User: The target is a LytTR family DNA-binding domain-containing protein from Pediococcus, possibly just one domain of it.

Target sequence: MAIESDLVISVPMNELVMLYTVKERPGSVTVIAKNRQAEFPGNLNNLEEKYPNLFRCDKSYLVNLDHVRSFDAQARQLQFNQGLVCKVSFRKARDLTKLLKKHVS

Starting minibinder: QPYFIIKFNPKQLAKGSVSLRNINEKGETIPEIYNPDYIRVKYVKDGKTIRKKLSSIEELEKLLEEIEQ

Folding the sequences together gives this model.
């Protein structure tokens, strides 16, 4: 007798900070949220498509811009709470400047 | 759109390919194994599709024992 089961973690979008990958763990994604963290099989291309409100600042980072505290344009680095940072690729830095003007103004 | 959803199966949790951790007020991970928020199950019994929401892996294990009989 076969049973289909899904274990579910449900994170409110306003609590989600970022999703990232590291080359040491291929095929694995880490999510950072307000009060929890998870690692799970996945890829950022699919997640970017499913969650279009998140910003793909780099091949390894998909972030919620609402949690950005500052953007260091010279270092191309986004800064979040608790020392959390991610890099922004050359190509995405232009898009980010436009998006941050809309969110801040 | 209001929620970010992670779906995984029990084998992924047991193997460690899915891991869950709580984060304290200082942003530090607490070394506790975090249970899923809920478990959705679907199976067929007596020609009927049954869908249930379970609150723990323990409940899933009990259900599996009951349907394996």
């Amino acid at each position: 007798m076969a049973i289909e089961s899904d274990l579910v973690i449900s994170v409110p979008m306003n609590e989600l900070v970022m999703l990232y990958t590291v080359k040491e763990r291929p095929g694995s994604v880490t999510v950072i949220a307000k009060n929890r963290q998870a690692e799970f099989p996945g890829n950022l291309n699919n997640l970017e498509e499913k969650y279009p409100n998140l910003f793909r600042c780099d091949k390894s980072y998909l972030v919620n811009l609402d949690h950005v505290r500052s953007f260091d344009a010279q270092a191309r680095q986004l800064q979040f709470n608790q020392g959390l940072v991610c890099k922004v690729s050359f190509r995405k830095a232009r898009d980010l400047t436009k998006l941050l003007k809309k969110h801040v103004s | 759109q209001p929620y970010f959803i992670i779906k995984f199966n029990p084998k992924q949790l047991a193997k460690g390919s899915v891991s869950l951790r709580n984060i304290n007020e200082k942003g530090e991970t607490i070394p506790e194994i975090y249970n899923p928020d809920y478990i959705r199950v679907k199976y067929v019994k007596d020609g009927k599709t049954i869908r249930k929401k379970l609150s723990s892996i323990e409940e899933l294990e009990k259900l599996l024992e009951e349907i394996e009989q």

Expert: The structures and effects described here all come from computational prediction, with no binding measured.

User: The first step is Phe4Arg, in the binder's first strand. Phe4 pairs its backbone with target Val11 and packs against target Leu16, Leu19, Val31, Phe40, Leu47 and Tyr51. What happens?

Expert: Predicted binding is greatly reduced, so the starting design remains the parent sequence. The variant has no reliable pose. Arginine probably cannot satisfy its charge in this hydrophobic pocket.

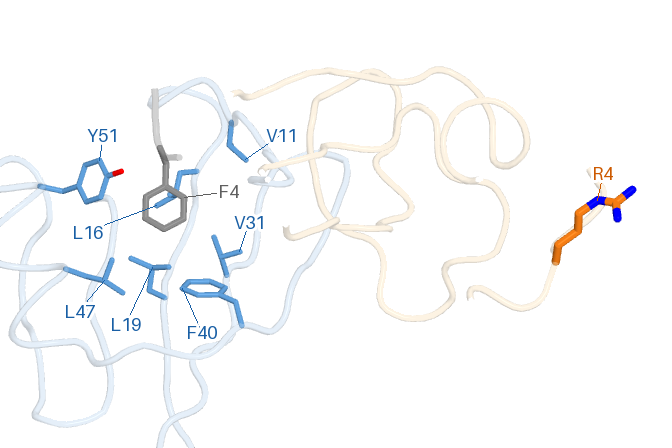
Phe4Arg overlaid on the parent's pose near target Leu16, Leu19, Val31 and Phe40, with the old side chain gray, the new one orange and target residues blue. Each close-up shows one of several predicted models, with close polar atoms joined by dashes; the text goes by what most predictions agree on, which may be fewer bonds.

User: What about Asn22His, in the second strand? Asn22 only grazes target Asn35 and Arg36.

Expert: Predicted binding is essentially unchanged, and Asn22 stays. His22 hydrogen-bonds to the backbone of target Asn35, but binder Tyr34 loses its contacts with target Arg36. The gains and losses may cancel.

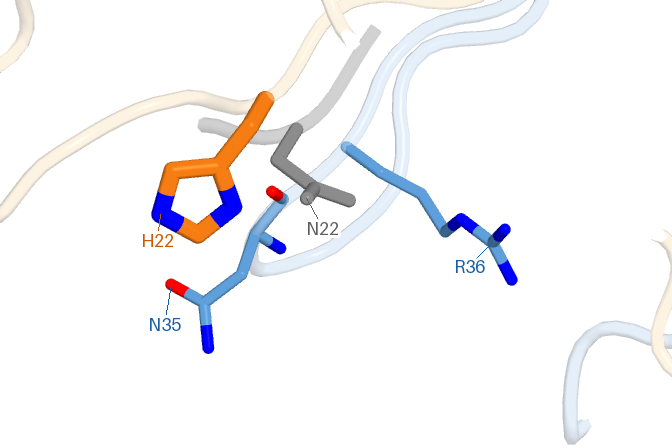
Asn22His beside target Asn35 and Arg36.

User: Next is Ile6Leu, in the first strand. Ile6 pairs its backbone with target Ile9 and packs against that residue and target Phe40.

Expert: This is expected to help, and it enters the parent sequence. Leu6 keeps the same partners, so the contacts offer no clear explanation. Moving the branch away from the backbone may fit this hydrophobic surface better.

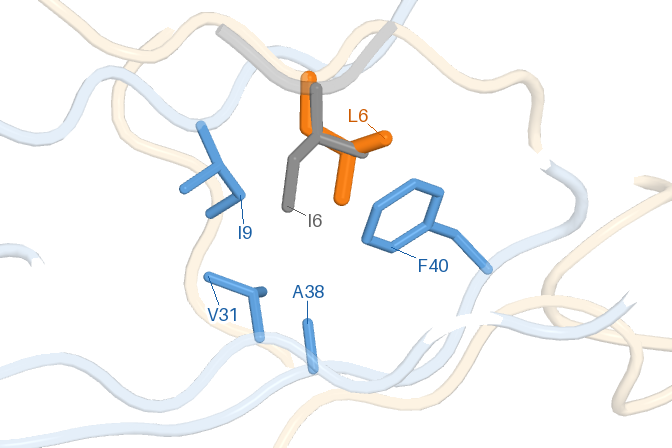
Ile6Leu among target Ile9, Val31, Ala38 and Phe40.

User: And Gln1Met, at the binder's N-terminus? Gln1 lightly brushes target Pro12 and Asn14.

Expert: Predicted binding is reduced, so Gln1 stays. Met1 hardly reaches target Met13, while binder Pro2 stops packing on that residue and binder Asp37 loses its salt bridge to target Arg36. Methionine seems to find little surface to bury itself against.

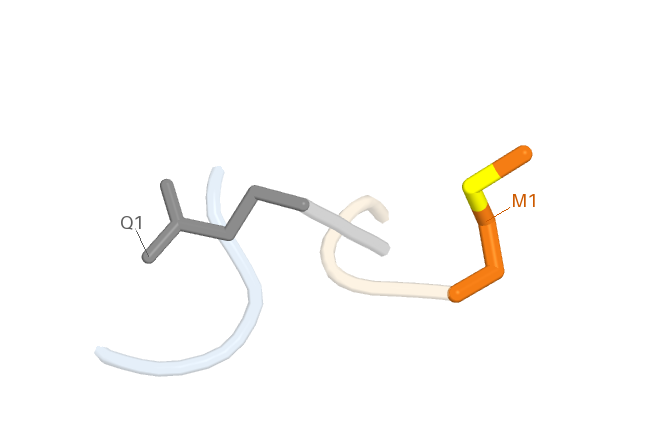
Gln1Met, with the old binder overlaid on the new pose and no target residue near enough to draw.

User: How does Tyr38Phe + Arg40Met fare in the third strand? Tyr38 pairs with and packs against target Val8. Arg40 pairs with target Asp6 and forms a salt bridge to it.

Expert: The pair is expected to hurt badly and is dropped. No dependable complex emerges. Losing the positive charge beside target Asp6 is a plausible cause, though the missing tyrosine hydroxyl could also matter.

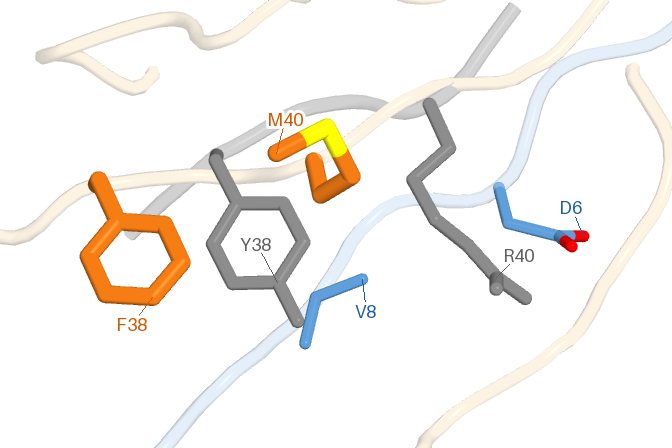
Tyr38Phe + Arg40Met overlaid on the parent's pose beside target Asp6 and Val8.

User: Now Leu6Met + Pro36Trp. Leu6 contacts target Ile9 and Phe40, and Pro36, in the loop before the third strand, rests on target Leu7.

Expert: Predicted binding is reduced, and neither is kept. Met6 holds the same partners and Trp36 adds target Ile9, but binder Val18 leaves target Phe40 and binder Ile23 loses its backbone bond to target Asn35. The bulky ring or the more flexible methionine may unsettle nearby packing.

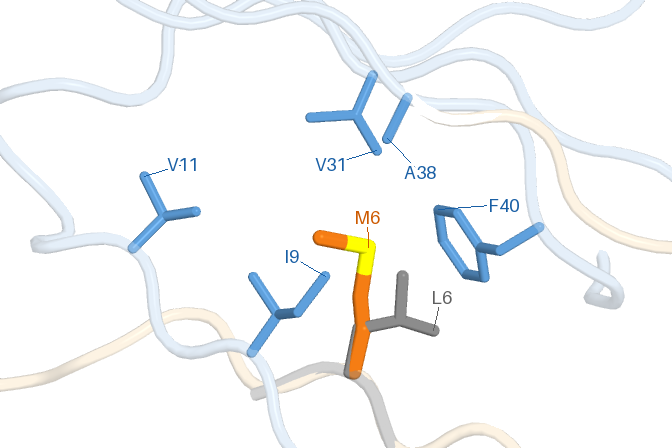
Leu6Met among target Ile9, Val11, Val31, Ala38 and Phe40.

User: What about Tyr3Leu + Phe4Arg? Tyr3 lies against target Val11 and Pro12, and Phe4 sits in the hydrophobic pocket.

Expert: Predicted binding is sharply reduced, and the parent sequence stands. The binder's placement is again uncertain. Phe4Arg did this alone, so the result says little about Leu3.

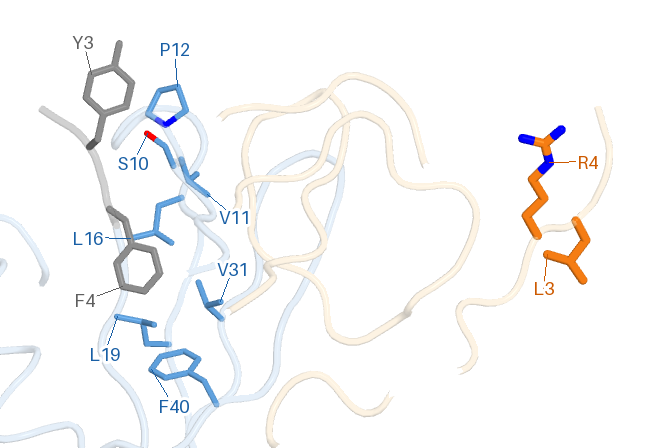
Tyr3Leu + Phe4Arg overlaid on the parent's pose near target Val11, Pro12, Leu16 and Phe40.

User: The next step is Ser19Asn + Leu20Ile, in the second strand. Ser19 pairs its backbone with target Glu39, and Leu20 touches target Ile9.

Expert: Predicted binding is about the same, so neither carries forward. Asn19 preserves the backbone bond, and Ile20 adds target Ala38 to its contact with Ile9. These conservative substitutions apparently leave the strand working as before.

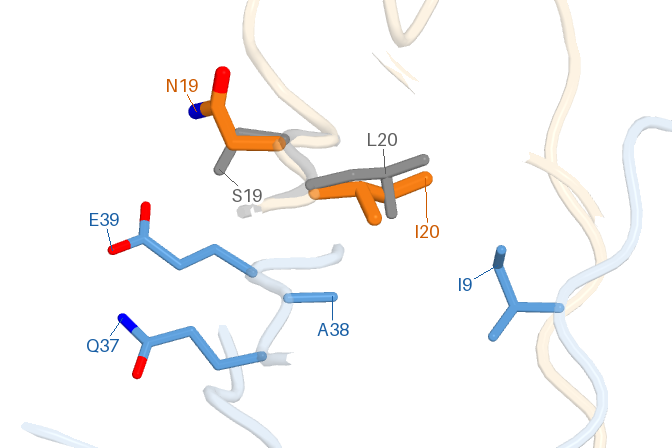
Ser19Asn + Leu20Ile beside target Ile9, Gln37, Ala38 and Glu39.

User: And Ser19Asn + Arg40Lys? Ser19 pairs with target Glu39, while Arg40 has its backbone bond and salt bridge to target Asp6.

Expert: Together they are expected to help, and both join the parent sequence. Asn19 now adds a side-chain hydrogen bond to target Glu39, and binder Tyr34 regains contacts with target Ile9 and Arg36. Lys40 keeps the backbone bond and the positive charge, but not the salt bridge. The added contacts may outweigh that loss, though neither substitution can be credited alone.

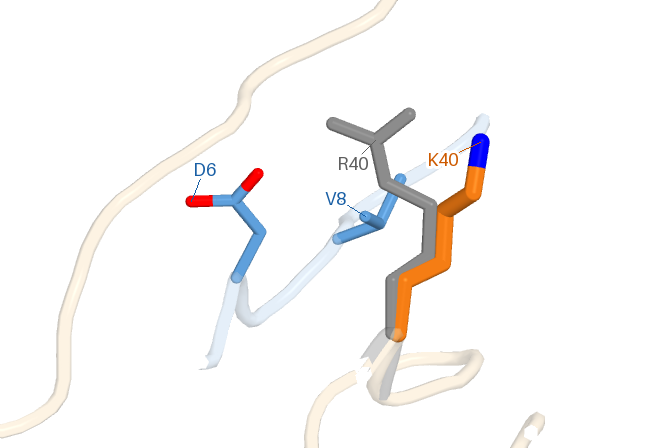
Arg40Lys beside target Asp6 and Val8.

User: What does Arg21Glu do? Arg21, in the second strand, pairs with target Gln37 and forms a salt bridge to target Glu39.

Expert: It is expected to hurt a great deal, so Arg21 stays. Glu21 keeps the pairing and adds a hydrogen bond to target Gln37, but the salt bridge disappears, as does one between binder Lys42 and target Glu4. The charge reversal probably turns attraction to target Glu39 into repulsion.

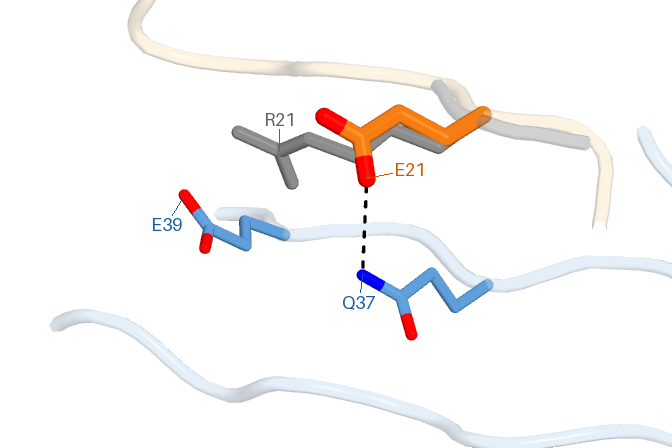
Arg21Glu beside target Gln37 and Glu39.

User: Next comes Pro10Tyr + Tyr34Leu. Pro10, in the first helix, packs against target Leu7. Tyr34, in a loop, touches target Ile9 and Arg36 and hydrogen-bonds to the latter.

Expert: Predicted binding is improved, and the parent sequence takes both. Tyr10 gives up target Leu7 but makes a hydrogen bond with target Ser5 involving the backbone. Leu34 retains only the packing on target Arg36, and binder Leu6 loses its packing on target Ile9. The new bond may be the benefit, but this step cannot separate the substitutions.

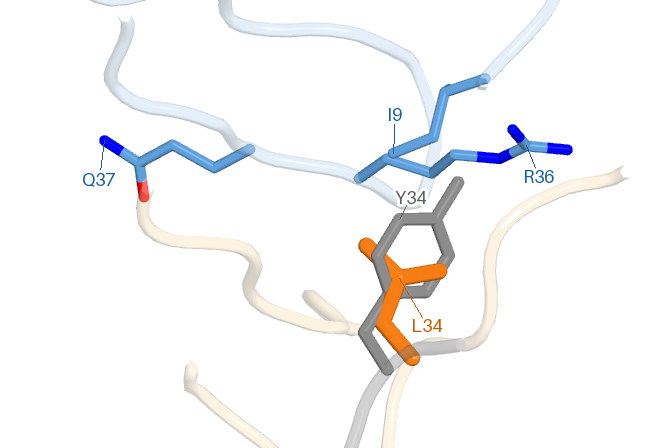
Tyr34Leu near target Ile9, Arg36 and Gln37.

User: How about Leu13Ile + Pro36Val? Leu13, in the first helix, just grazes target Leu7, which Pro36 packs against.

Expert: This pair is expected to hurt and is set aside. Ile13 remains a marginal contact, while Val36 shifts from target Leu7 to Ile9. Proline may hold the loop in a useful shape, although both of its replacements came with another substitution.

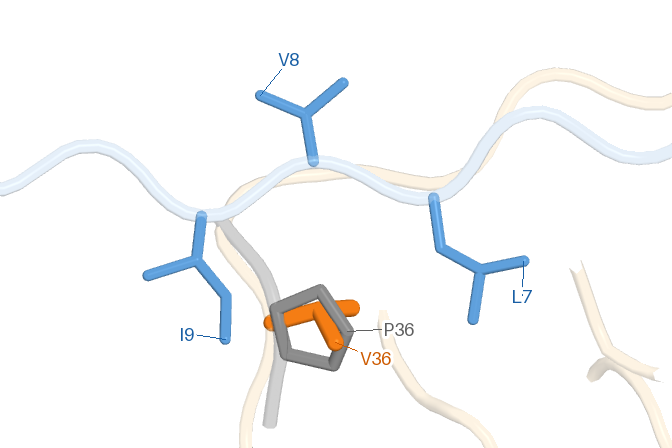
Pro36Val beside target Leu7, Val8 and Ile9.

User: Now Ile67Val + Glu68Asp, at the end of the second helix. Ile67 lightly touches target Ile3, and Glu68 has no consistent partner.

Expert: Predicted binding is effectively unchanged, and so is the parent sequence. Val67 packs on target Met1 and Ile3, and Asp68 brushes Met1. This edge of the interface seems to tolerate slightly shorter side chains.

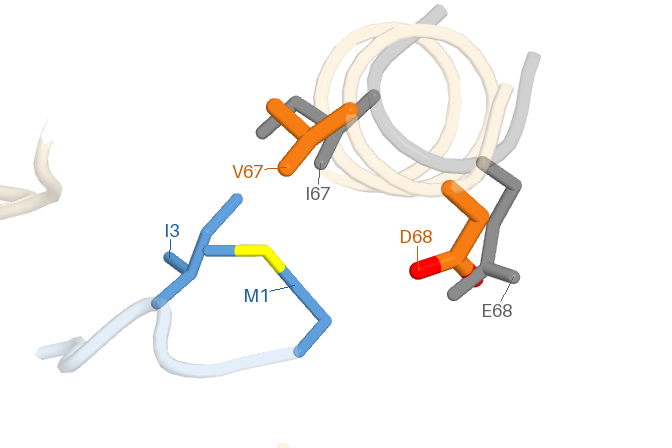
Ile67Val + Glu68Asp near target Met1 and Ile3.

User: What about Ile5Met + Phe8His, in the first strand? Ile5 packs on target Ser10, and its backbone hydrogen-bonds to target Tyr51. Phe8 pairs with target Leu7 and packs against Leu7 and Ile9.

Expert: Predicted binding is heavily reduced, so both are discarded. The variant finds no convincing position on the target. Histidine is more polar than phenylalanine and may suit those aliphatic neighbors poorly, though Met5 could share the blame.

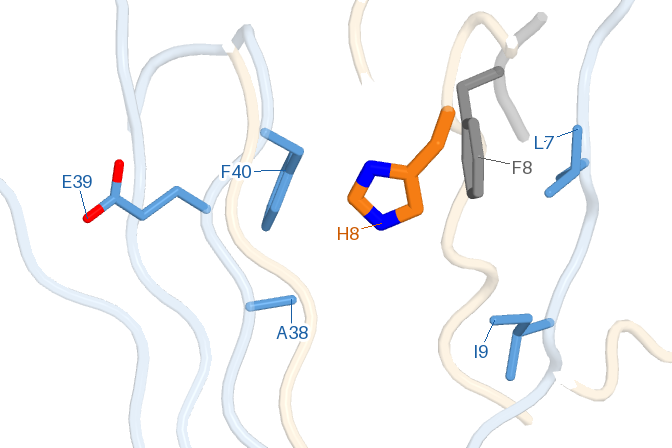
Phe8His near target Leu7, Ile9 and Phe40.

User: And Ile5Phe + Glu68Gln? Ile5 contacts target Ser10 and Tyr51, while Glu68 makes no lasting contact.

Expert: Predicted binding is roughly unchanged, and neither is adopted. Phe5 keeps both contacts and adds target Val8, while Gln68 stays free. Position 5 appears to have room for a ring without clearly profiting from it.

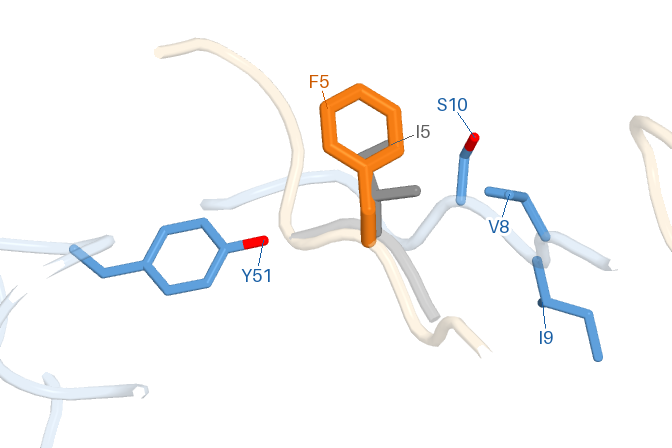
Ile5Phe beside target Val8, Ile9, Ser10 and Tyr51.

User: What does Leu20Ile do alone? Leu20 packs against target Ile9.

Expert: It leaves predicted binding about the same, so Leu20 stays. Ile20 trades target Ile9 for Arg36 and Ala38, and binder Asn19 loses its side-chain bond to target Glu39. Either isomer seems adequate here.

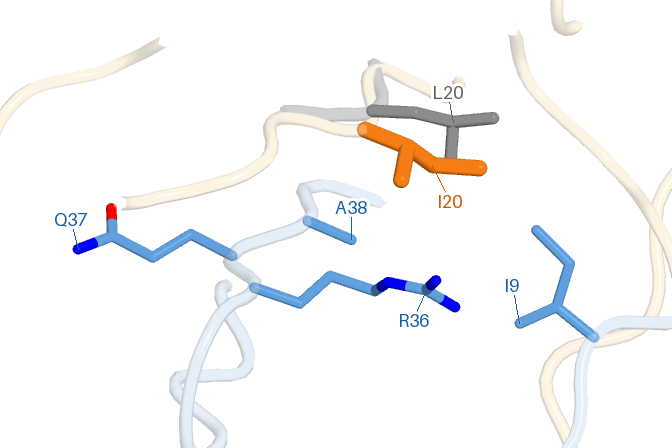
Leu20Ile among target Ile9, Arg36, Gln37 and Ala38.

User: Next is Leu34Tyr. In its loop, Leu34 packs against target Arg36.

Expert: Predicted binding is improved, and Tyr34 returns to the parent sequence. It reaches both target Ile9 and Arg36, and binder Leu6 packs on Ile9 again. The larger ring probably spans these residues better than leucine. This also suggests that Pro10Tyr supplied the earlier pair's gain.

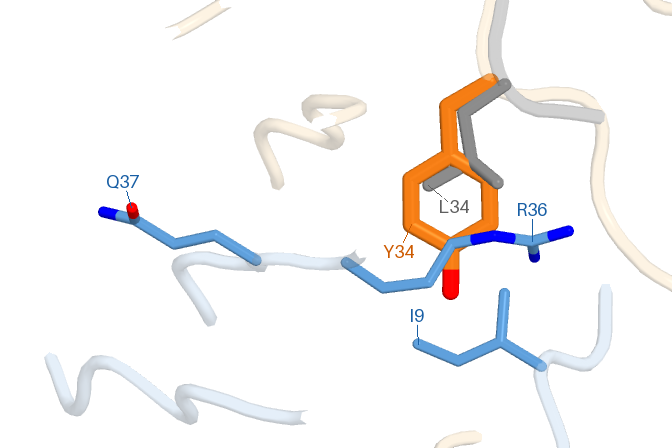
Leu34Tyr near target Ile9, Arg36 and Gln37.

User: Which design is best overall?

Expert: The one carrying Ile6Leu + Pro10Tyr + Ser19Asn + Arg40Lys. Its predicted binding is greatly improved over the start, and its interface is modelled with confidence.

Final sequence: QPYFILKFNYKQLAKGSVNLRNINEKGETIPEIYNPDYIKVKYVKDGKTIRKKLSSIEELEKLLEEIEQ

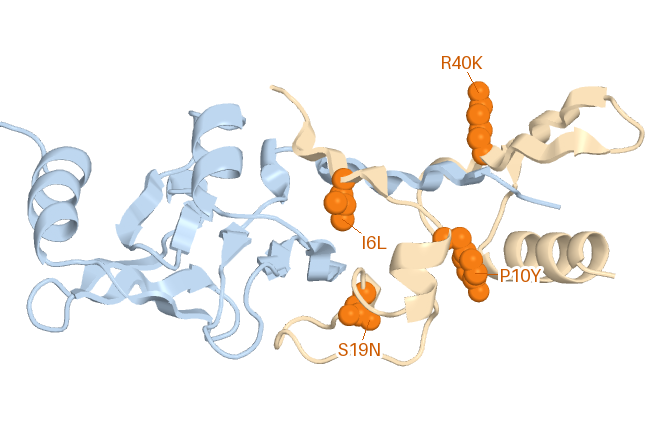
The final complex, with the target pale blue, the binder pale orange and side chains that differ from the start as orange spheres.

User: So what does this target want from a binder?

Expert: The predictions favor three binder strands that pair backbones with the target. The first runs along target Leu7 to Val11, the second along Gln37 to Glu39, and the third along Glu4 to Val8.

On that framework, they favor hydrophobic side chains: binder Phe4 in the pocket around target Leu16, Leu19, Val31 and Phe40, binder Leu6 against target Ile9 and Phe40, and probably binder Phe8 against target Leu7. Tyrosine is preferred at binder position 34, across target Ile9 and Arg36, and at position 10, near target Ser5.

Target Glu39 favors a positive partner in binder Arg21. Binder Asn19 beside it and Lys40 opposite target Asp6 are favored as a pair. Binder positions 20, 22, 67 and 68 tolerate the substitutions tried, and position 5 accepts phenylalanine.

The predictions argue most clearly against a charge in the position 4 pocket and an acid at position 21, and also against methionine at position 1. With less certainty, since these came in pairs, they disfavor a polar ring at position 8, replacing Pro36, and removing the positive charge at position 40.